The starting design is a nanobody of 118 residues, modelled against 50S ribosomal protein L14e, which it meets mainly through CDR2 and CDR3.

Target sequence: MILEKGRVCIVRRGRDFGKVCLILEAPKQKDFEIFVEGPKLKKCKKNVSHLWPLDLVVGSVKDIDKKVKI

Starting nanobody: QVQLVEYGGGSVQAGGYLRLSCVASGSISSLDYDGWYRQAPGKERELVASIFNERIIIYADSVKGRFTISRDNAKNTVYLQMNSLKPEDTAVYYCAAASMRGDPKTYWGQGTQVTVSS

Predicted structure:
């Protein structure tokens, strides 16, 4: 699954485990961390390996609530 | 070491309903993600519905309001209730399971055919 702007993910590590987020900008070459944000997750950087990408791409954090039942 | 088997596929007329089930067996104690995917001929496999940790549920836009995913932990079974079926829902339906904390491997069933005729 492609890591791209708007890709919905679940955080799979750390204190934010289980939180839903989206990728804010496509990772550049060799980036191991990317900015994410979610309905219950302030904008922050996460290691890409700590994200579980879902088969869903949205335009904004607001769209997560429309498409994801939390 | 994990086996998933889908049941409940078949043929129905448009407007009908089906209930799919997916039974998991083997080394399943750490599994906390379940998904239903489908693949029509000539198309890529797409997410239909998923449920994480019994509470985070995602539906594809094309099925929202018509399909319901649920899980019975006692039976290690995940269900997909499909209502108001359309010919566009015709596909092979696959269940998937994974552990968010453990091995990143996704396990797949062999699939069950769903055919919706107009």
């Amino acid at each position: 699954m492609i890591l791209e702007k708007g890709r919905v993910c679940i955080v799979r590590r750390g204190r934010d485990f289980g939180k839903v987020c989206l990728i804010l900008e496509a990772p550049k070459q060799k980036d191991f961390e990317i900015f994410v944000e979610g309905p219950k997750l302030k904008k922050c950087k996460k290691n890409v390996s700590h994200l579980w990408p879902l088969d869903l791409v949205v335009g904004s954090v607001k769209d997560i609530d429309k498409k994801v039942k939390i | 070491q994990v086996q998933l088997v889908e049941y409940g596929g078949g043929s129905v007329q448009a407007g009908g309903y089906l209930r799919l089930s997916c039974v998991a067996s083997g080394s399943i104690s750490s599994l906390d993600y379940d998904g239903w995917y489908r693949q029509a001929p000539g198309k890529e496999r797409e997410l239909v519905a998923s449920i994480f940790n019994e509470r985070i549920i995602i539906y594809a836009d094309s099925v929202k309001g018509r399909f319901t995913i649920s899980r019975d932990n006692a039976k290690n079974t995940v269900y997909l209730q499909m209502n108001s079926l359309k010919p566009e829902d015709t596909a092979v339906y696959y269940c998937a399971a994974a552990s968010m904390r453990g091995d990143p491997k996704t396990y797949w069933g062999q699939g069950t055919q769903v055919t919706v005729s107009s």

Numbering runs sequentially along each chain, with no antibody scheme. The nanobody's CDR2 lies across the target's Ile10, Phe17, Gly18 and Val20 and pairs backbone to backbone with its Lys69. CDR3 rests against target Trp52 and Phe17 and hydrogen-bonds to Arg12 and Arg13, while framework Asp61 forms a salt bridge with target Lys67. Every structure and effect here comes from computation, and none has been checked by experiment.

The first variant combines Ile56→Gln in CDR2 with Thr106→Phe in CDR3. Ile56 rests on target Val20, and Thr106 grazes target Trp52. The nanobody bearing both is predicted to stick less well than the parent sequence, and it finds no reliable placement. A polar amide may suit Val20 poorly, but the two mutations cannot be separated.

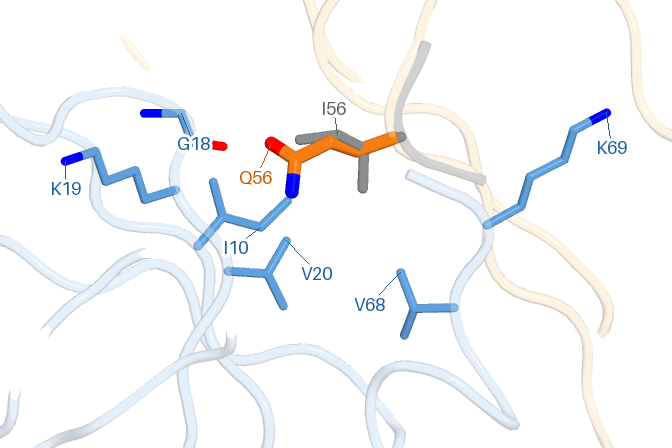
Ile56→Gln laid onto the parent's pose near target Ile10, Val20 and Val68, with the old side chain gray, the new one orange and target residues blue. Here and below, any dashes link polar atoms that lie close in one sampled model; only those that persist from model to model count as bonds in the text.

Next come Ile57→Gln and Ala98→Val. Ile57 makes the backbone pairing with target Lys69 and leans on that residue, while Ala98 touches target Trp52. The prediction classes this mutant as affinity-reducing, again without a dependable pose. Glutamine keeps the same backbone groups, so lost nonpolar contact or crowding by the branched valine seems a likelier cause.

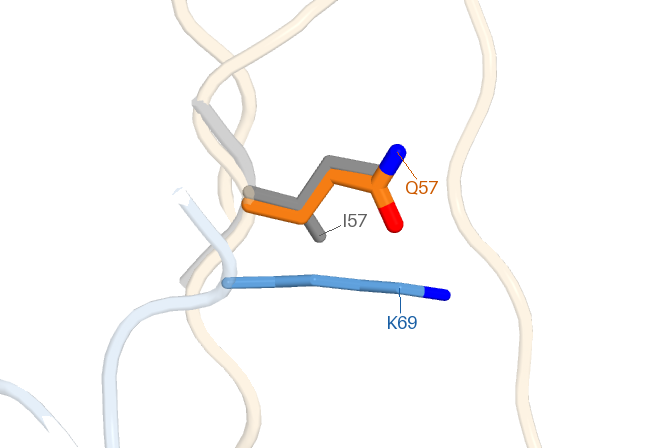
Ile57→Gln beside target Lys69.

Pro104→Arg and Thr106→Gly change CDR3 residues that both brush target Trp52, with the proline also near target Arg12. This variant is one to drop, as it is expected to bind worse. Its position on the target is uncertain. Removing a proline and adding a glycine could both loosen the loop.

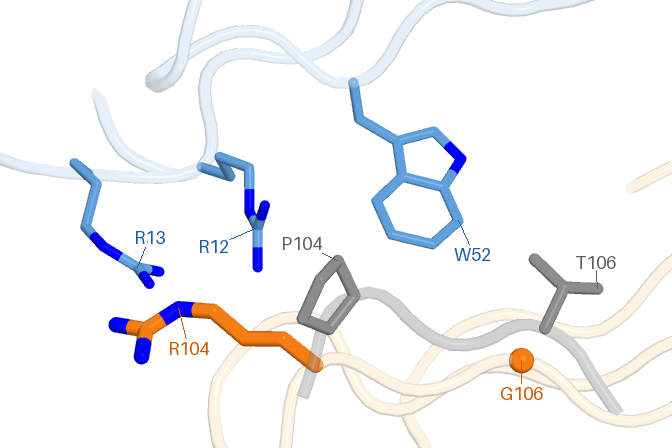
Pro104→Arg and Thr106→Gly laid onto the parent's pose, with target Arg12, Arg13 and Trp52.

Met100→Ile alters a CDR3 residue that reaches target Ile10, Phe17 and Trp52 and hydrogen-bonds through its backbone to Arg12. What it does to predicted binding is leave it about as it is, so methionine stays. Isoleucine keeps the hydrogen bond and Trp52, and trades Ile10 and Phe17 for packing against Arg12, apparently an even exchange.

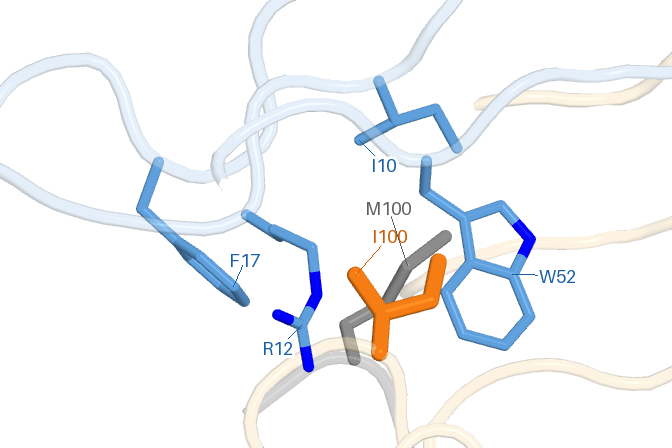
Met100→Ile among target Ile10, Arg12, Phe17 and Trp52.

Arg101→Met replaces the neighbouring residue, which lies against target Phe17 and makes a backbone hydrogen bond to target Arg13. With methionine in place, the nanobody underperforms the parent in the prediction and has no well-defined pose. Since methionine could make the same backbone bond, the arginine side chain probably matters, perhaps through its positive charge near the aromatic ring.

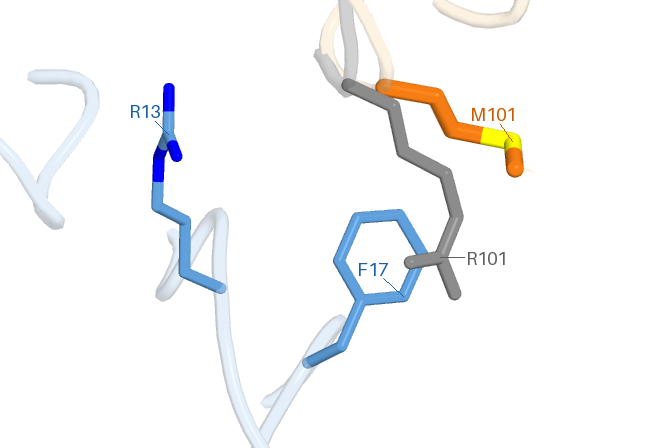
Arg101→Met beside target Arg13 and Phe17.

In CDR2, Ile58→Leu moves a branch point in a side chain that touches target Leu54 and Val68. The nanobody bearing it is predicted to stick better, and it becomes the parent sequence. Leucine keeps Leu54 and reaches target Leu56 in place of Val68, while the nanobody's Tyr33 gains contact with target Trp52. Size and polarity are unchanged, so the gain is probably one of shape.

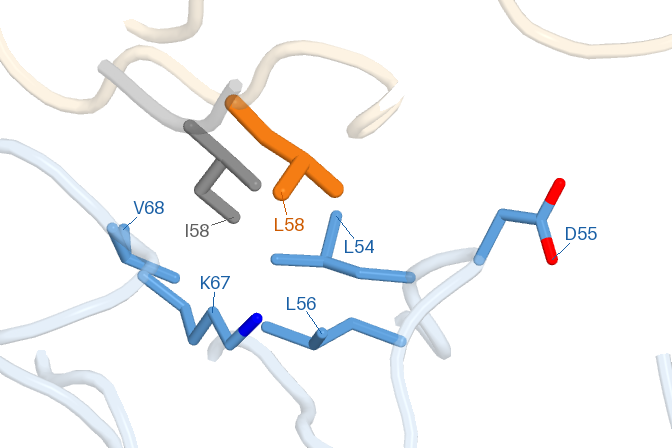
Ile58→Leu with target Leu54, Leu56 and Val68.

Thr106→Lys returns to the residue that only skims target Trp52. The computed classification is affinity-enhancing, and the mutation is carried forward. Lysine now lies properly against the tryptophan. Its long aliphatic stem can cover the indole, and its charge may interact favorably with the ring.

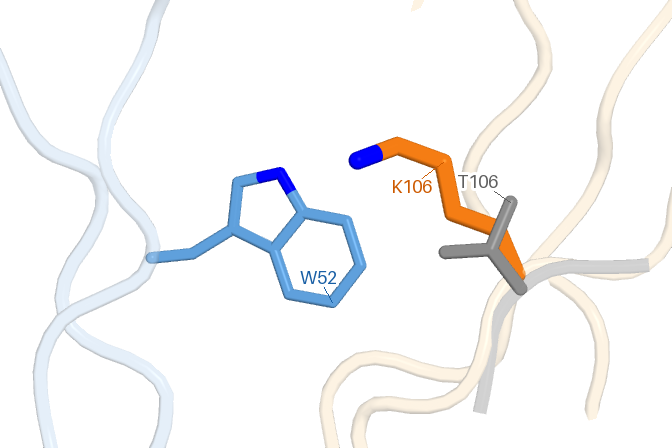
Thr106→Lys beside target Trp52.

Arg55→Asn is paired with Ser99→Ala. The nanobody's Arg55 hydrogen-bonds to the backbone of target Gly18, and Ser99 lightly touches target Arg12. The variant brings no predicted gain or loss, and the parent stands. Asparagine gives up the bond and merely brushes target Lys69 and Ile70, while alanine behaves much like serine. The Gly18 bond therefore looks dispensable.

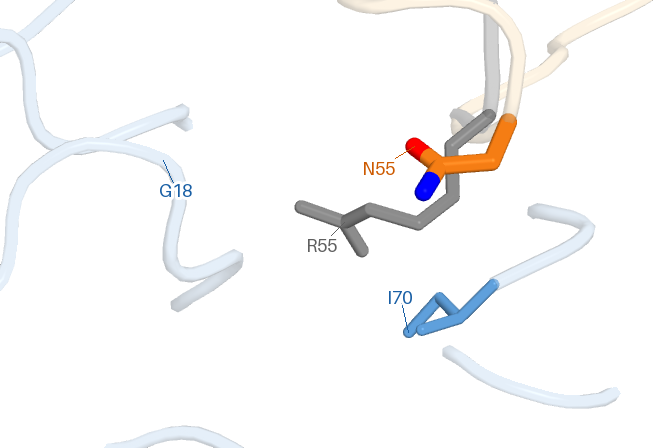
Arg55→Asn with target Gly18 and Ile70.

Ile57→Tyr and Leu58→His put rings at the positions facing target Lys69 and Leu56, respectively. Their modelled effect on binding is to weaken it. The backbone pairing and both packing contacts survive, so the contacts alone do not explain the loss. Histidine may be a poorer partner for a leucine, though the tyrosine could equally be responsible.

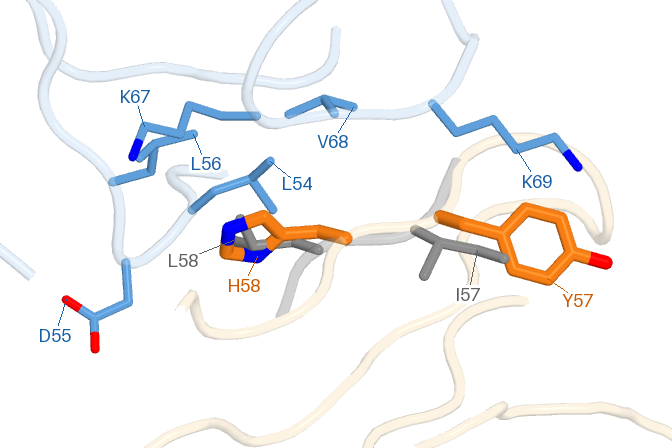
Leu58→His and Ile57→Tyr along target Leu54, Leu56, Val68 and Lys69.

Tyr33→Phe removes the hydroxyl from a CDR1 ring that rests on target Trp52. With it in place, the nanobody roughly matches the parent's predicted binding, and tyrosine is retained. Phenylalanine makes the same contact, suggesting that the hydroxyl contributes little.

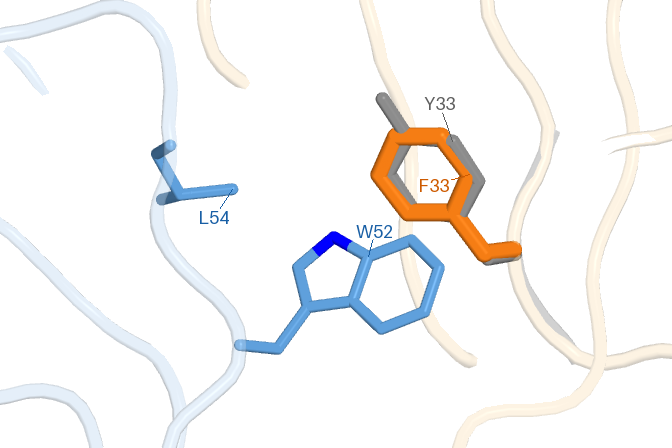
Tyr33→Phe near target Trp52 and Leu54.

Phe52→Gln changes the CDR2 ring that spans target Ile10, Phe17 and Gly18. The nanobody bearing it is expected to stick less well than the parent. Glutamine holds only Ile10. In CDR3, Met100 also loses a backbone bond it has been making to target Arg13, and Lys106 comes away from target Trp52. Leaving Phe17 less covered and putting a polar group against Ile10 could both be costly.

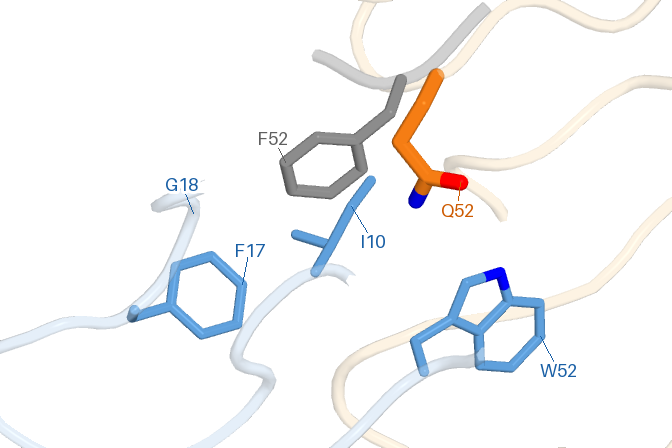
Phe52→Gln with target Ile10, Phe17, Gly18 and Trp52.

Ser99→Asp now accompanies Met100→Ile. The serine is in marginal contact with target Arg12, and the methionine touches target Ile10, Phe17 and Trp52, with backbone bonds to Arg12 and Arg13. This mutant is classed as affinity-enhancing in the model and becomes the parent. Isoleucine sits against Ile10, Arg12 and Trp52, keeping only the Arg12 bond, and aspartate makes no lasting target contact. The aspartate might complement the nearby target arginines from a distance, but the contacts do not show this, and the parent has changed since isoleucine was tried alone.

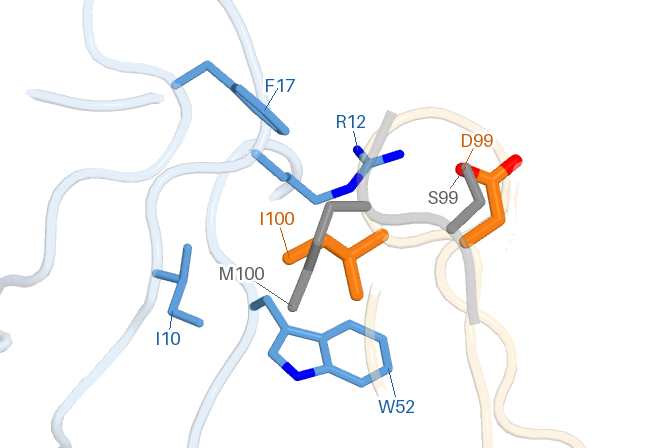
Met100→Ile and Ser99→Asp near target Ile10, Arg12, Phe17 and Trp52.

Ala98→Met and Lys105→Arg both concern target Trp52, which the alanine contacts and the lysine just reaches. The variant is dropped, with far worse predicted binding. Methionine still touches the tryptophan, but arginine does not. The nanobody's Tyr33 and Lys106 both lose Trp52, and its framework Leu47 loses target Asp55. Extra bulk at position 98 may be wedging the surfaces apart.

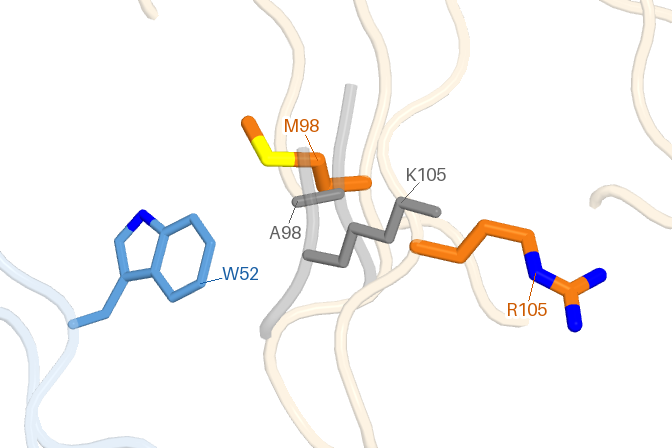
Ala98→Met and Lys105→Arg around target Trp52.

Leu58→Phe enlarges the residue on target Leu56, while Asp103→Ser removes a charge at the fringe of target Arg12. What the pair does to computed binding is weaken it greatly. Phenylalanine still meets Leu56, and serine grazes Arg12 and Trp52. However, the nanobody's Gly102 loses its backbone bond to Arg12, and Pro104 loses the packing it has acquired against Arg12 and Trp52. Either the aspartate helps hold CDR3 in shape or the larger ring shifts the nanobody.

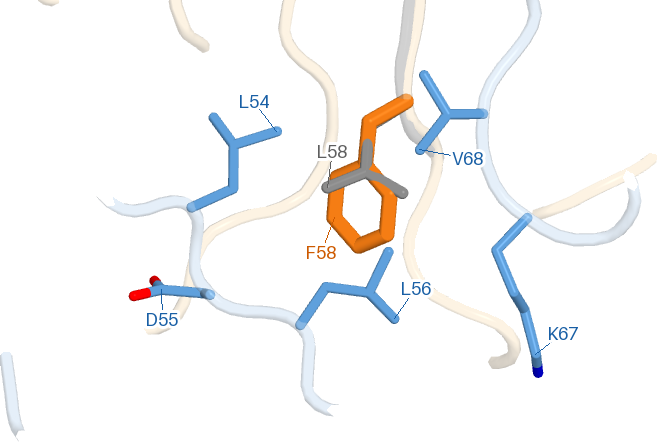
Leu58→Phe with target Leu54, Leu56 and Val68.

Arg55→Glu comes with Ala98→Leu. In this parent the arginine only skirts target Gly18, Lys69 and Ile70, and the alanine remains against target Trp52. With both in place, the nanobody falls far short of the parent's predicted binding and cannot be placed with confidence. The charge reversal may contribute, but every variant that enlarges Ala98 has lost ground, albeit always with a second mutation.

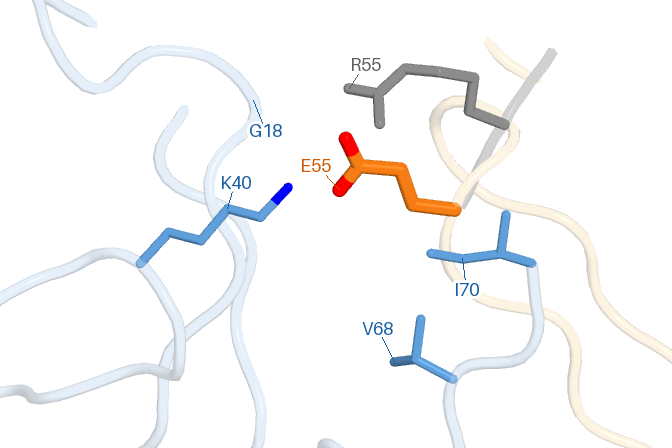
Arg55→Glu with target Gly18, Lys40, Val68 and Ile70.

Gly102→Arg adds a side chain where the nanobody's backbone bonds to target Arg12. This nanobody is predicted to stick about as well as the parent, which keeps its glycine. The bond gives way to glancing contact with target Arg12 and Arg13. Ile100 gains target Phe17 while Pro104 loses target Trp52, so the changes may cancel.

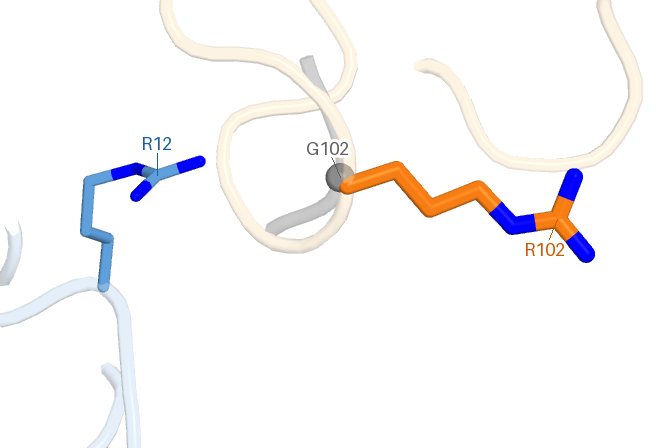
Gly102→Arg beside target Arg12.

Phe52→Val and Asn53→Leu alter adjacent CDR2 residues, the first covering target Ile10, Phe17 and Gly18 and the second making no consistent contact. The computed classification is affinity-enhancing, and both are kept. Valine holds Ile10 while leucine takes over Phe17. Framework Tyr37 gains target Asp55, although Ile100 loses Ile10. Unlike the glutamine variant, this pair keeps nonpolar side chains on both Ile10 and Phe17, which may explain the difference, though neither mutation is tested alone.

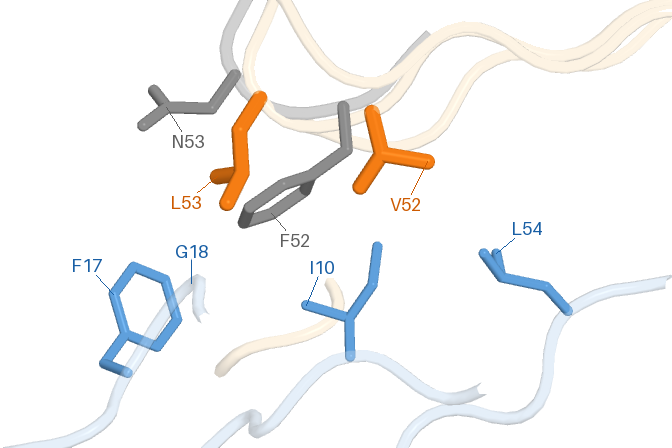
Phe52→Val and Asn53→Leu with target Ile10, Phe17, Gly18 and Leu54.

That variant is the best overall, carrying Phe52→Val, Asn53→Leu, Ile58→Leu, Ser99→Asp, Met100→Ile and Thr106→Lys. Its interface is modelled with confidence, and it is predicted to bind far better than the starting design.

Final nanobody: QVQLVEYGGGSVQAGGYLRLSCVASGSISSLDYDGWYRQAPGKERELVASIVLERIILYADSVKGRFTISRDNAKNTVYLQMNSLKPEDTAVYYCAAADIRGDPKKYWGQGTQVTVSS

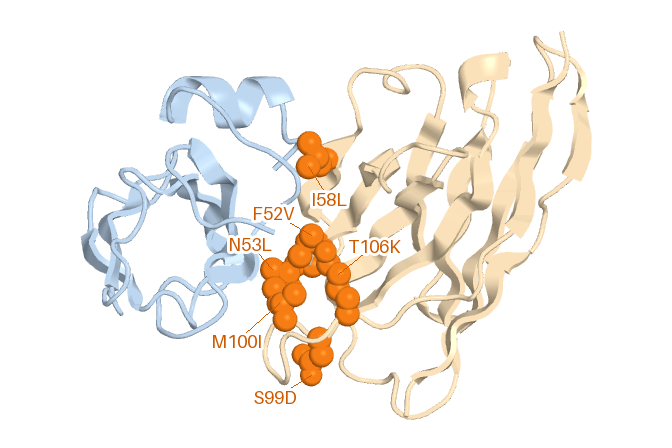
The final complex, with the target pale blue, the nanobody pale orange and the side chains that differ from the start as orange spheres.

The predictions favor a binder that surrounds target Trp52, with an aromatic ring at position 33, a small residue at 98, isoleucine or methionine at 100, proline at 104 and lysine at 106. They favor aliphatic side chains in CDR2, with positions 52 and 56 on target Ile10 and Val20, position 53 on Phe17 and leucine at 58 on Leu56. Arg101 is worth keeping against target Phe17. The polar framing comes from backbone bonds to target Arg12, Arg13 and Lys69, together with the nanobody's Tyr37 on target Asp55 and its Asp61 on target Lys67. Glutamine at 52 and methionine at 101 are disfavored outright. On the weaker evidence of paired mutations, so are glutamine at 56 or 57, rings at 58, a loosened CDR3 and anything larger than alanine at 98.